# Reading an antibody interface on a Bauldia barrel domain

The surface this antibody Fv covered in the models was a helical stretch of the stress responsive A/B barrel domain from Bauldia, along with the neighbouring loops and the start of a strand. It offered a mix of greasy, polar and acidic side chains.

Target: MHTHTVFFWLKDDVDESGSEAFWKGLDLLTREPHVRDRRIGKPAATSRDVVDSTYACAIVLRFDDLSDHDAYQVSDEHQAFLDACLGMISRVQVYDVAETD

Starting Fv: VH: EVQLVESGGGLVQPGGSLRLSCAASGFTLSNYVMSWVRQAPGKGLEWVSLIAPAGYTSYADSVKGRFIISRDNSKNTLYLQMNSLRAEDTAVYYCARFSVRYGMAVWGQGTTVTVSS VL: DIQLTQSPSFLSASVGDRVTITCRASQGIGSLLAWYQQKPGKAPKLLIYGASSLASGVPSRFSGSGSGTEFKLTISSLQPEDFATYYCQQNNLLSPLTFGQGTRLEIK

Modelled complex:
Amino acid sequence: MHTHTVFFWLKDDVDESGSEAFWKGLDLLTREPHVRDRRIGKPAATSRDVVDSTYACAIVLRFDDLSDHDAYQVSDEHQAFLDACLGMISRVQVYDVAETD
Amino acid sequence: EVQLVESGGGLVQPGGSLRLSCAASGFTLSNYVMSWVRQAPGKGLEWVSLIAPAGYTSYADSVKGRFIISRDNSKNTLYLQMNSLRAEDTAVYYCARFSVRYGMAVWGQGTTVTVSS
Amino acid sequence: DIQLTQSPSFLSASVGDRVTITCRASQGIGSLLAWYQQKPGKAPKLLIYGASSLASGVPSRFSGSGSGTEFKLTISSLQPEDFATYYCQQNNLLSPLTFGQGTRLEIK
């Protein structure tokens, strides 16, 4: 099982319409057929010093294995997301987690 | 057949305005990132502007506030409105279809803009 | 912004030579780099995408390599029709799109 977690920061010039389009783009992206389970959200209202709440959106995606994750990365859905939305993003942070036995 | 054809170039005085057009055929323009790239005489390629499928626009610092990229989906046509033109805007202007995966695989032939008094 | 620096800016070589053009990015761009060929009076033509993938119709003597910050375009056996200017471009929309300054290749 492979868990792919992504945090997105948006550019300062992205308005409400752009933000709405970005959320729609994430919804379409995360329906890509190799995705086993998806969570999409925004920062929770927590405030400890170790909590980074500066991102705009996050996704947590589960795949059966690394091969399915790699197929997702080259999929038409992934390409469409990059073309539609990457220009609105100022920063991306990715954490890839391989589950232990 | 995928094709891009630019038009609207010409001679214009400093401070003037000009609108370039790029007619697309063989694909739906609004489904792709579309970009303008220019090349001054004897110089390299310079990215100018892009418009994404969702409508997000971006500009090079050298043109920001003076140039406006737009599209008309009913005409399958990309535009570049160039205002407050300067001598350094003199260039061949290309439109191109861009993707993050493939770069700029489709280019038009270019249209020439000359800004001179 | 991501600056792309090509080296050399100018190269003179003979038919049959192996030539290599380097593109260095000021920040890591993964494999999001394309190479273009431009002949005088013509629009640029895509040669390589994704750092190493050959575009449709491009002769196999062209190849690309690299990732991160350093990339190379190689012509394994230079032909007379390869006289052109070559540009790299980063494809990462997180930043404004940028081109290298170009490498002019002349055939001796």

All structures and binding effects here were computed, and it would take experiments to confirm them. Antibody residues are marked VH or VL and numbered sequentially along each chain; unmarked residues are the target's. Each round was compared with the parent sequence, the best design up to that point.

## Round 1: VL L94I

In terms of predicted binding, L94I was an improvement over the parent sequence. VL Leu94, in CDR-L3, had rested against Leu86 and Ile89. Isoleucine kept both contacts, reached Ser90 and added a hydrogen bond from its backbone to Lys11. Moving the branch point apparently seated an equally greasy side chain better, and the swap was carried forward.

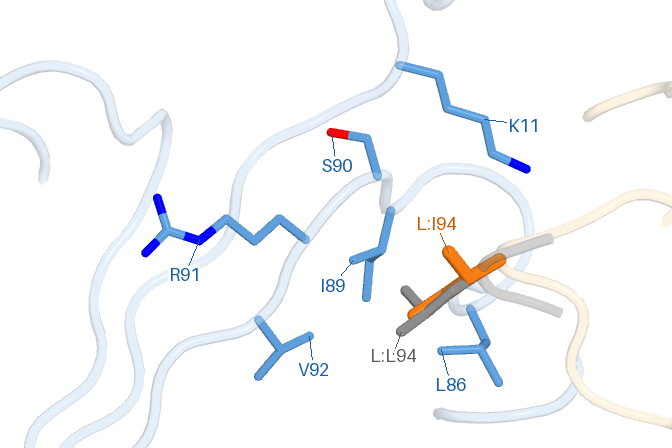
VL L94I near Lys11, Leu86, Ile89 and Ser90, with the old side chain gray, the new one orange and target residues blue. In every panel, a dashed line is a polar contact in that particular model; the text counts only contacts that most of the models share.

## Round 2: VH V33A/A52T

Modelled binding after V33A/A52T was better than the parent's. Shrinking VH Val33 in CDR-H1 removed most of its contact with Asp83. In CDR-H2, VH Ala52 had only grazed Asp83 and Ala84, whereas threonine packed against Ala84 and hydrogen-bonded to its backbone.

VH Ala54 also met Ala84, and VH Tyr56 gained packing with Asp13 while losing a bond to the Gly87 backbone. The threonine hydroxyl is a tempting explanation, but neither swap was tested alone. Both were kept.

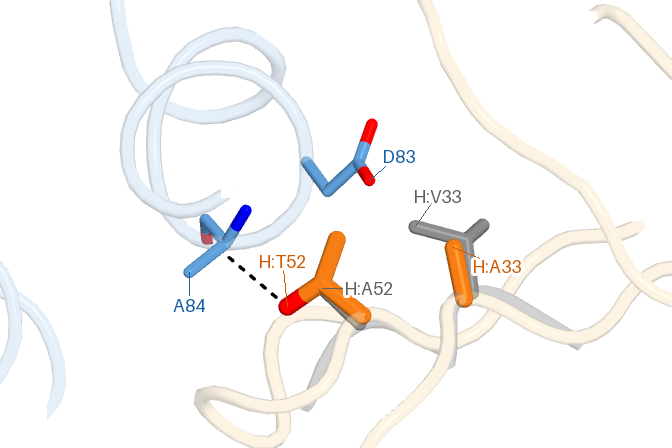
VH V33A/A52T beside Asp83 and Ala84.

## Round 3: VH S99G/R101K

For the S99G/R101K variant, predicted affinity declined sharply. No reliable binding pose emerged. In the parent's CDR-H3, VH Ser99 had hydrogen-bonded to Gln79 and Asp83, and VH Arg101 to the Val74 backbone. Glycine lacks the hydroxyl and loosens a loop, while lysine lacks arginine's broad fan of donors. Either could have mattered.

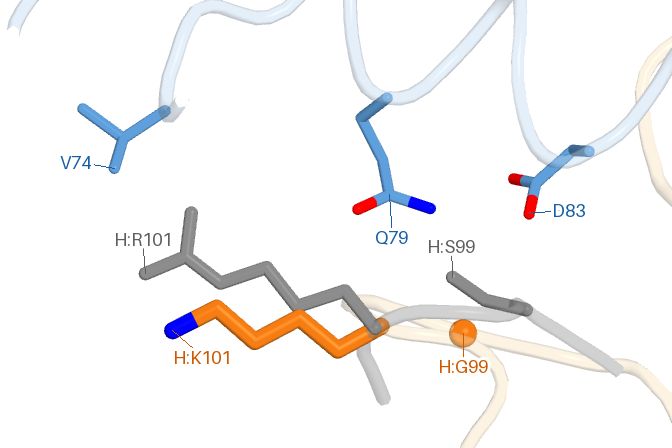
VH S99G/R101K overlaid on the parent's pose, with Val74, Gln79 and Asp83.

## Round 4: VL L93P/I94M

L93P/I94M moved predicted affinity up. VL Pro93 covered Leu86 and Gly87 as leucine had, and VL Met94 held Leu86 and Ile89 while trading Ser90 for Arg91. Both backbone bonds to Lys11 survived. Proline may have stiffened the loop, and flexible methionine may have fitted along the strand, though their contributions could not be separated. This became the parent sequence.

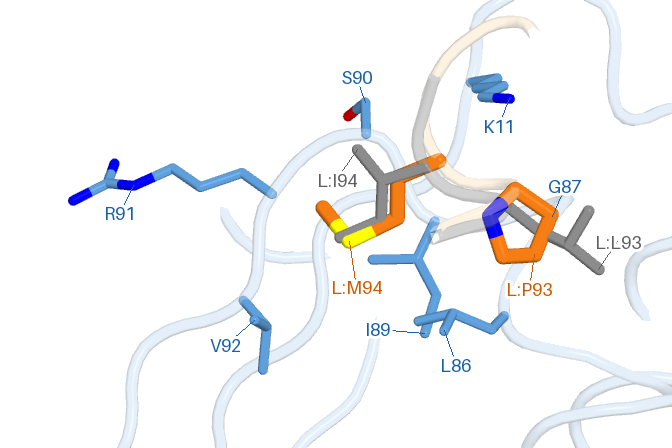
VL L93P/I94M with Lys11, Leu86, Gly87, Ile89 and Arg91.

## Round 5: VH Y56F and VL P93M

In computed binding, Y56F/P93M was a step backward. VH Phe56 preserved tyrosine's packing on Asp13, Val14, Gly87 and Met88, but had no hydroxyl to bond with Asp13. VL Met93 gave up Gly87 and touched Asp83 instead. Losing the hydrogen bond or proline's rigidity could each account for the decline.

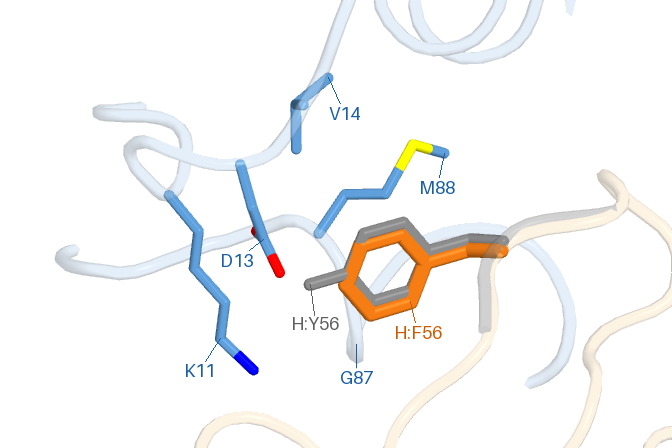
VH Y56F with Asp13, Val14, Gly87 and Met88.

## Round 6: VH A54W/R101S

Predicted binding after A54W/R101S was on par with the parent's. VH Ala54 had touched only Ala84; tryptophan spread onto Ala21, Lys24, Gly25, Leu28 and Cys85 too. VH Ser101 merely packed against Gln79, giving up arginine's bonds to that residue and the Gln73 and Val74 backbones. VH Thr52 also lost its bond to Ala84. New burial may have offset lost polar contacts, and the parent stayed.

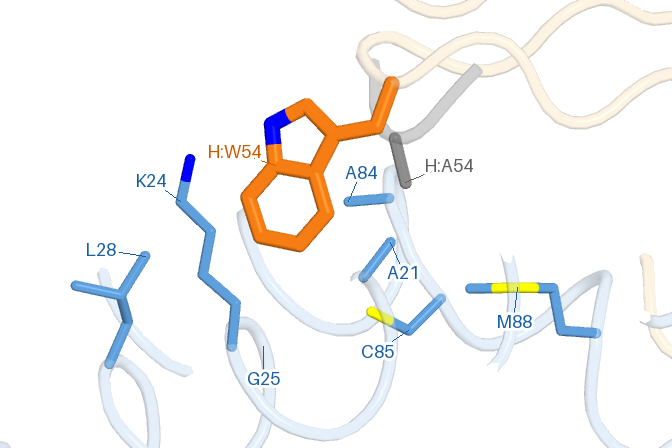
VH A54W among Ala21, Lys24, Gly25, Leu28, Ala84 and Cys85.

## Round 7: VL M94T

For M94T, the modelled affinity fell. VL Thr94 retained Lys11, Leu86 and Ile89 but did not reach Arg91. Being shorter and more polar than methionine, it probably covered this greasy patch less well.

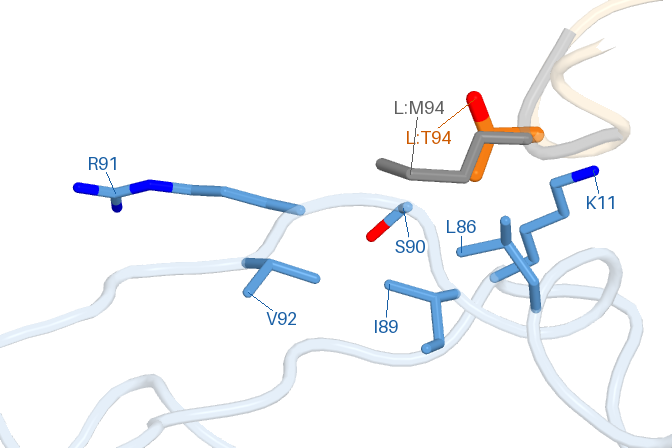
VL M94T with Lys11, Leu86, Ile89 and Arg91.

## Round 8: VL N92V

N92V sent predicted affinity far down, leaving no dependable pose. VL Asn92 had only brushed Leu86, so its target contacts did not explain this. Asparagine may have supported the shape of CDR-L3 in a way that branched, nonpolar valine could not.

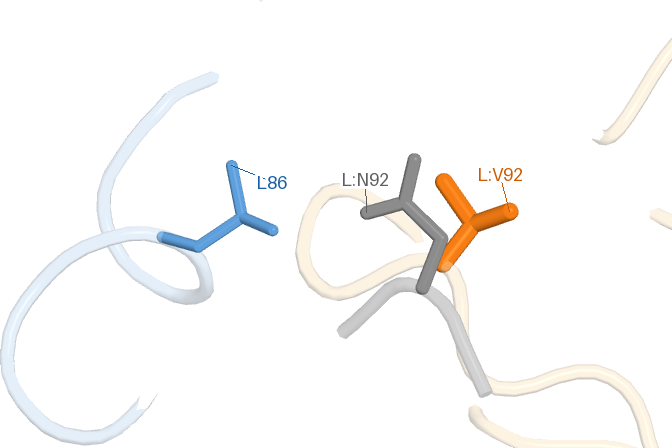
VL N92V overlaid on the parent's pose, near Leu86.

## Round 9: VH Y102D

In terms of predicted binding, Y102D was neither a gain nor a loss. VH Tyr102 had leaned on Gln79, while aspartate made no lasting contact. Next door, VH Arg101 lost its hold on Val74 and its bond to Gln79. This edge of the interface seemed forgiving, but the swap was not kept.

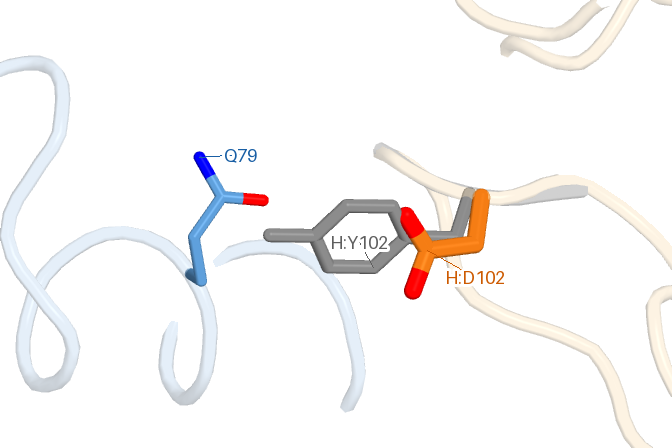
VH Y102D beside Gln79.

## Round 10: VH S99E

Computed binding after S99E roughly matched the parent's. VH Ser99 made only glancing contact with Gln79 and Asp83 in this parent. Glutamate brought a negative charge close to Asp83, and VH Arg101 stopped packing on Val74. The expected repulsion carried no clear cost, perhaps because a long side chain can turn toward water. Serine stayed.

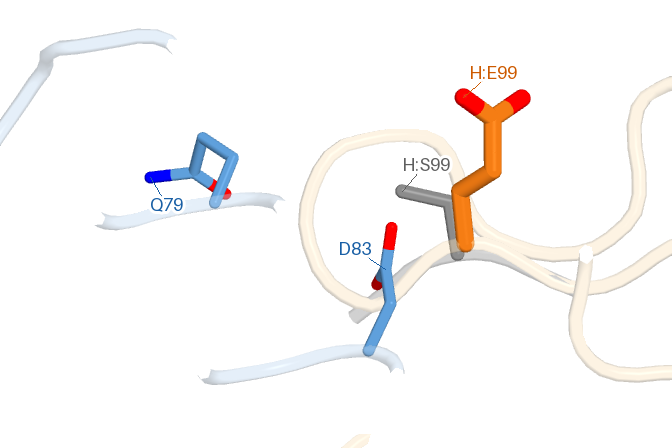
VH S99E near Gln79 and Asp83.

## Round 11: VH V100I

For V100I, predicted affinity dropped. Like valine, VH Ile100 packed on Leu82 and Leu86 and bonded through its backbone to Asp83. The losses lay elsewhere: VH Arg101 let go of Val74, and VL Met94 of Arg91. One extra carbon in a snug site may have nudged both loops.

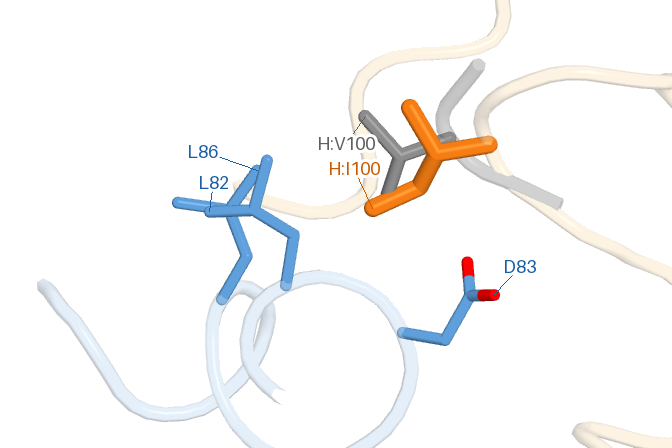
VH V100I with Leu82, Asp83 and Leu86.

## Round 12: VH Y56D and VL N92R

Y56D/N92R lowered predicted affinity steeply, and the model found no convincing pose. Aspartate removed the VH Tyr56 ring and put an acid where the parent faced Asp13. Arginine replaced the barely contacting VL Asn92 with a bulky charge. Either could have been responsible.

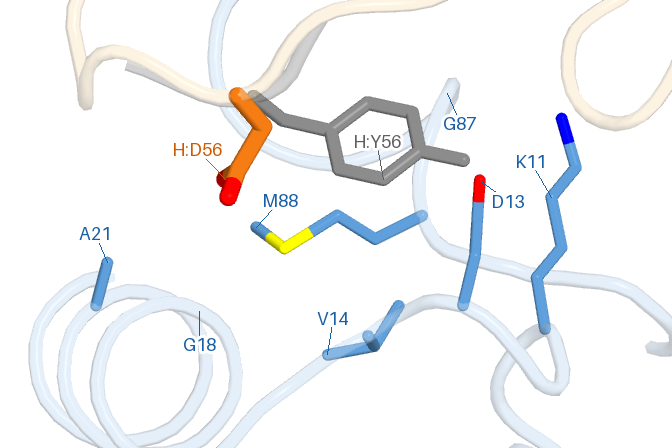
VH Y56D overlaid on the parent's pose, with Asp13, Val14, Gly87 and Met88.

## Round 13: VH T52V and VL P93A

In modelled binding, T52V/P93A was a large step backward. No pose could be trusted. Valine mimics the shape of VH Thr52 but lacks a hydroxyl for the Ala84 backbone. Alanine offered less surface and rigidity than VL Pro93 had over Leu86 and Gly87. The two effects remained entangled.

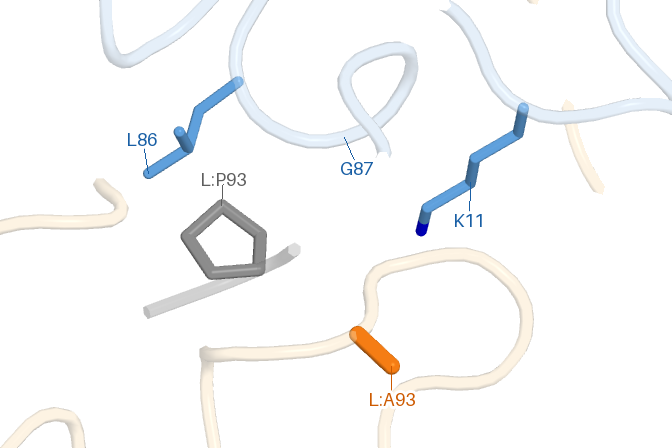
VL P93A with Lys11, Leu86 and Gly87.

## Round 14: VH P53I/S99T

Predicted binding after P53I/S99T was worse than the parent's. VH Ile53 touched Asp83 and Ala84 just as proline had, and VH Thr99 packed on Asp83, which serine had only skimmed. VH Tyr56 gained Lys11, while VH Arg101 lost packing with Val74. These contacts offered little explanation; proline may have helped shape CDR-H2.

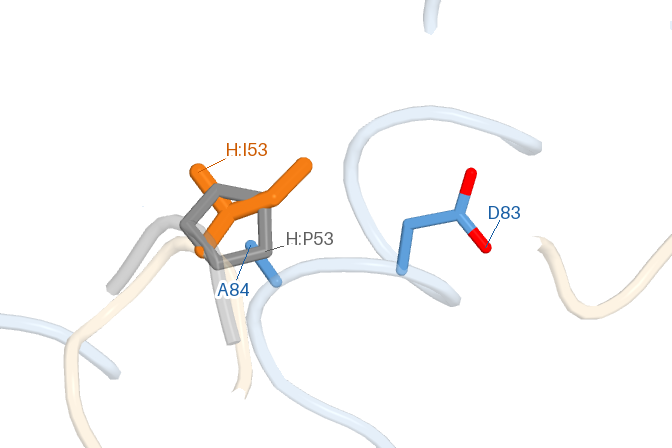
VH P53I beside Asp83 and Ala84.

## Round 15: VH V100Y and VL M94I

For V100Y/M94I, computed affinity plunged, with no credible pose. Isoleucine had been accommodated at VL 94 earlier, albeit beside leucine rather than proline. Suspicion therefore fell more on VH Tyr100, a large ring where valine had nestled against Leu82 and Leu86.

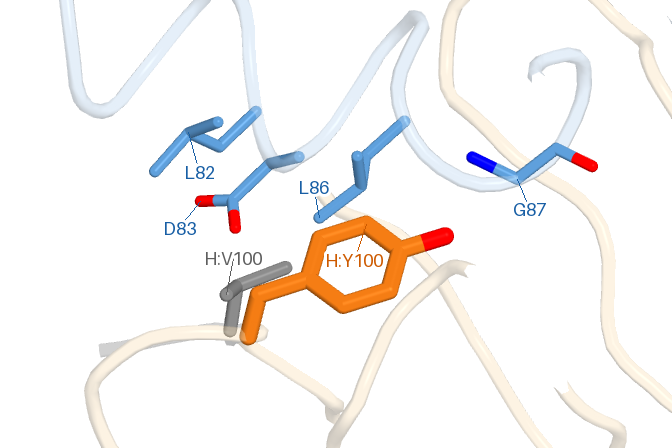
VH V100Y overlaid on the parent's pose, with Leu82, Asp83, Leu86 and Gly87.

## Round 16: VH A54S and VL N92D

A54S/N92D pushed predicted affinity far down. The Fv shifted: VH Ser54 bonded to the Asp83 backbone, VH Thr52, Pro53 and Ala54's replacement all left Ala84, and VL Asp92 had no stable contact. New interactions, including a salt bridge from VH Arg101 to Asp76, apparently did not compensate. Every variant that replaced VL Asn92 fared far worse, although only valine was tested alone.

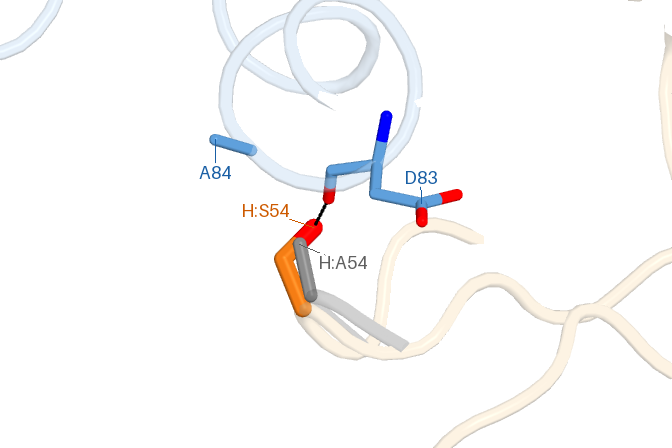
VH A54S near Asp83 and Ala84, with the parent overlaid on the variant's pose.

## Round 17: VH Y56N

In terms of predicted binding, Y56N fell behind the parent. VH Asn56 touched only Met88, losing tyrosine's bond to Asp13 and its packing on Asp13, Val14 and Gly87. A small polar group evidently could not span the same surface.

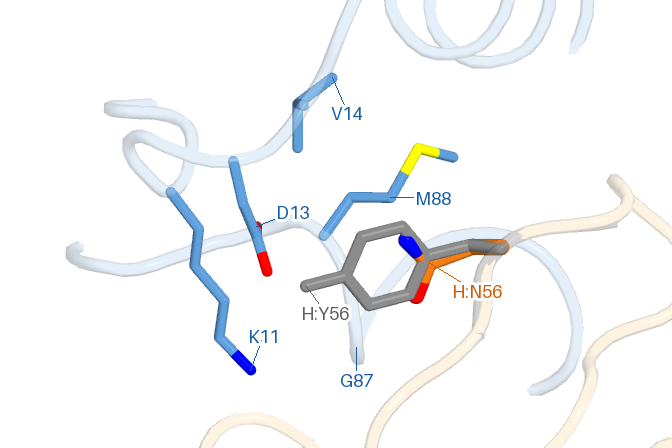
VH Y56N with Asp13, Val14, Gly87 and Met88.

## What this target wants

The best design came from round 4, carrying VH V33A/A52T and VL L93P/L94M. Its predicted binding was far better than the starting Fv's, and its interface was modelled with confidence.

Final Fv: VH: EVQLVESGGGLVQPGGSLRLSCAASGFTLSNYAMSWVRQAPGKGLEWVSLITPAGYTSYADSVKGRFIISRDNSKNTLYLQMNSLRAEDTAVYYCARFSVRYGMAVWGQGTTVTVSS VL: DIQLTQSPSFLSASVGDRVTITCRASQGIGSLLAWYQQKPGKAPKLLIYGASSLASGVPSRFSGSGSGTEFKLTISSLQPEDFATYYCQQNNPMSPLTFGQGTRLEIK

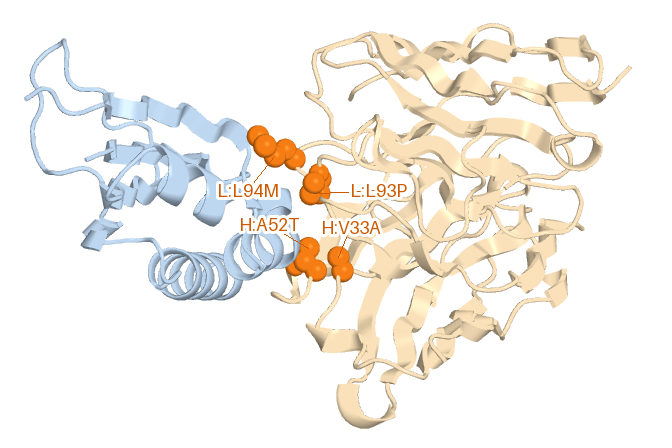
The final complex, with the target pale blue, the binder pale orange and side chains changed from the start as orange spheres.

The predictions favored nonpolar cover around Leu86: compact valine at VH 100, proline at VL 93 and a long hydrophobic side chain at VL 94 reaching past Ile89. The two VL residues also held Lys11 through their backbones. In CDR-H2, they favored tyrosine at VH 56, with its ring on Gly87 and Met88 and its hydroxyl at Asp13. VH Thr52 and Pro53 against Ala84 looked worth keeping, though the evidence came from paired swaps.

VH Arg101 supplied hydrogen bonds around Val74 and Gln79, but that edge was more tolerant, as were VH 99 and 102 to acidic swaps. The predictions argued against enlarging VH Val100, putting small polar residues at VH 56 or VL 94, and replacing VL Asn92, however little it touched the target.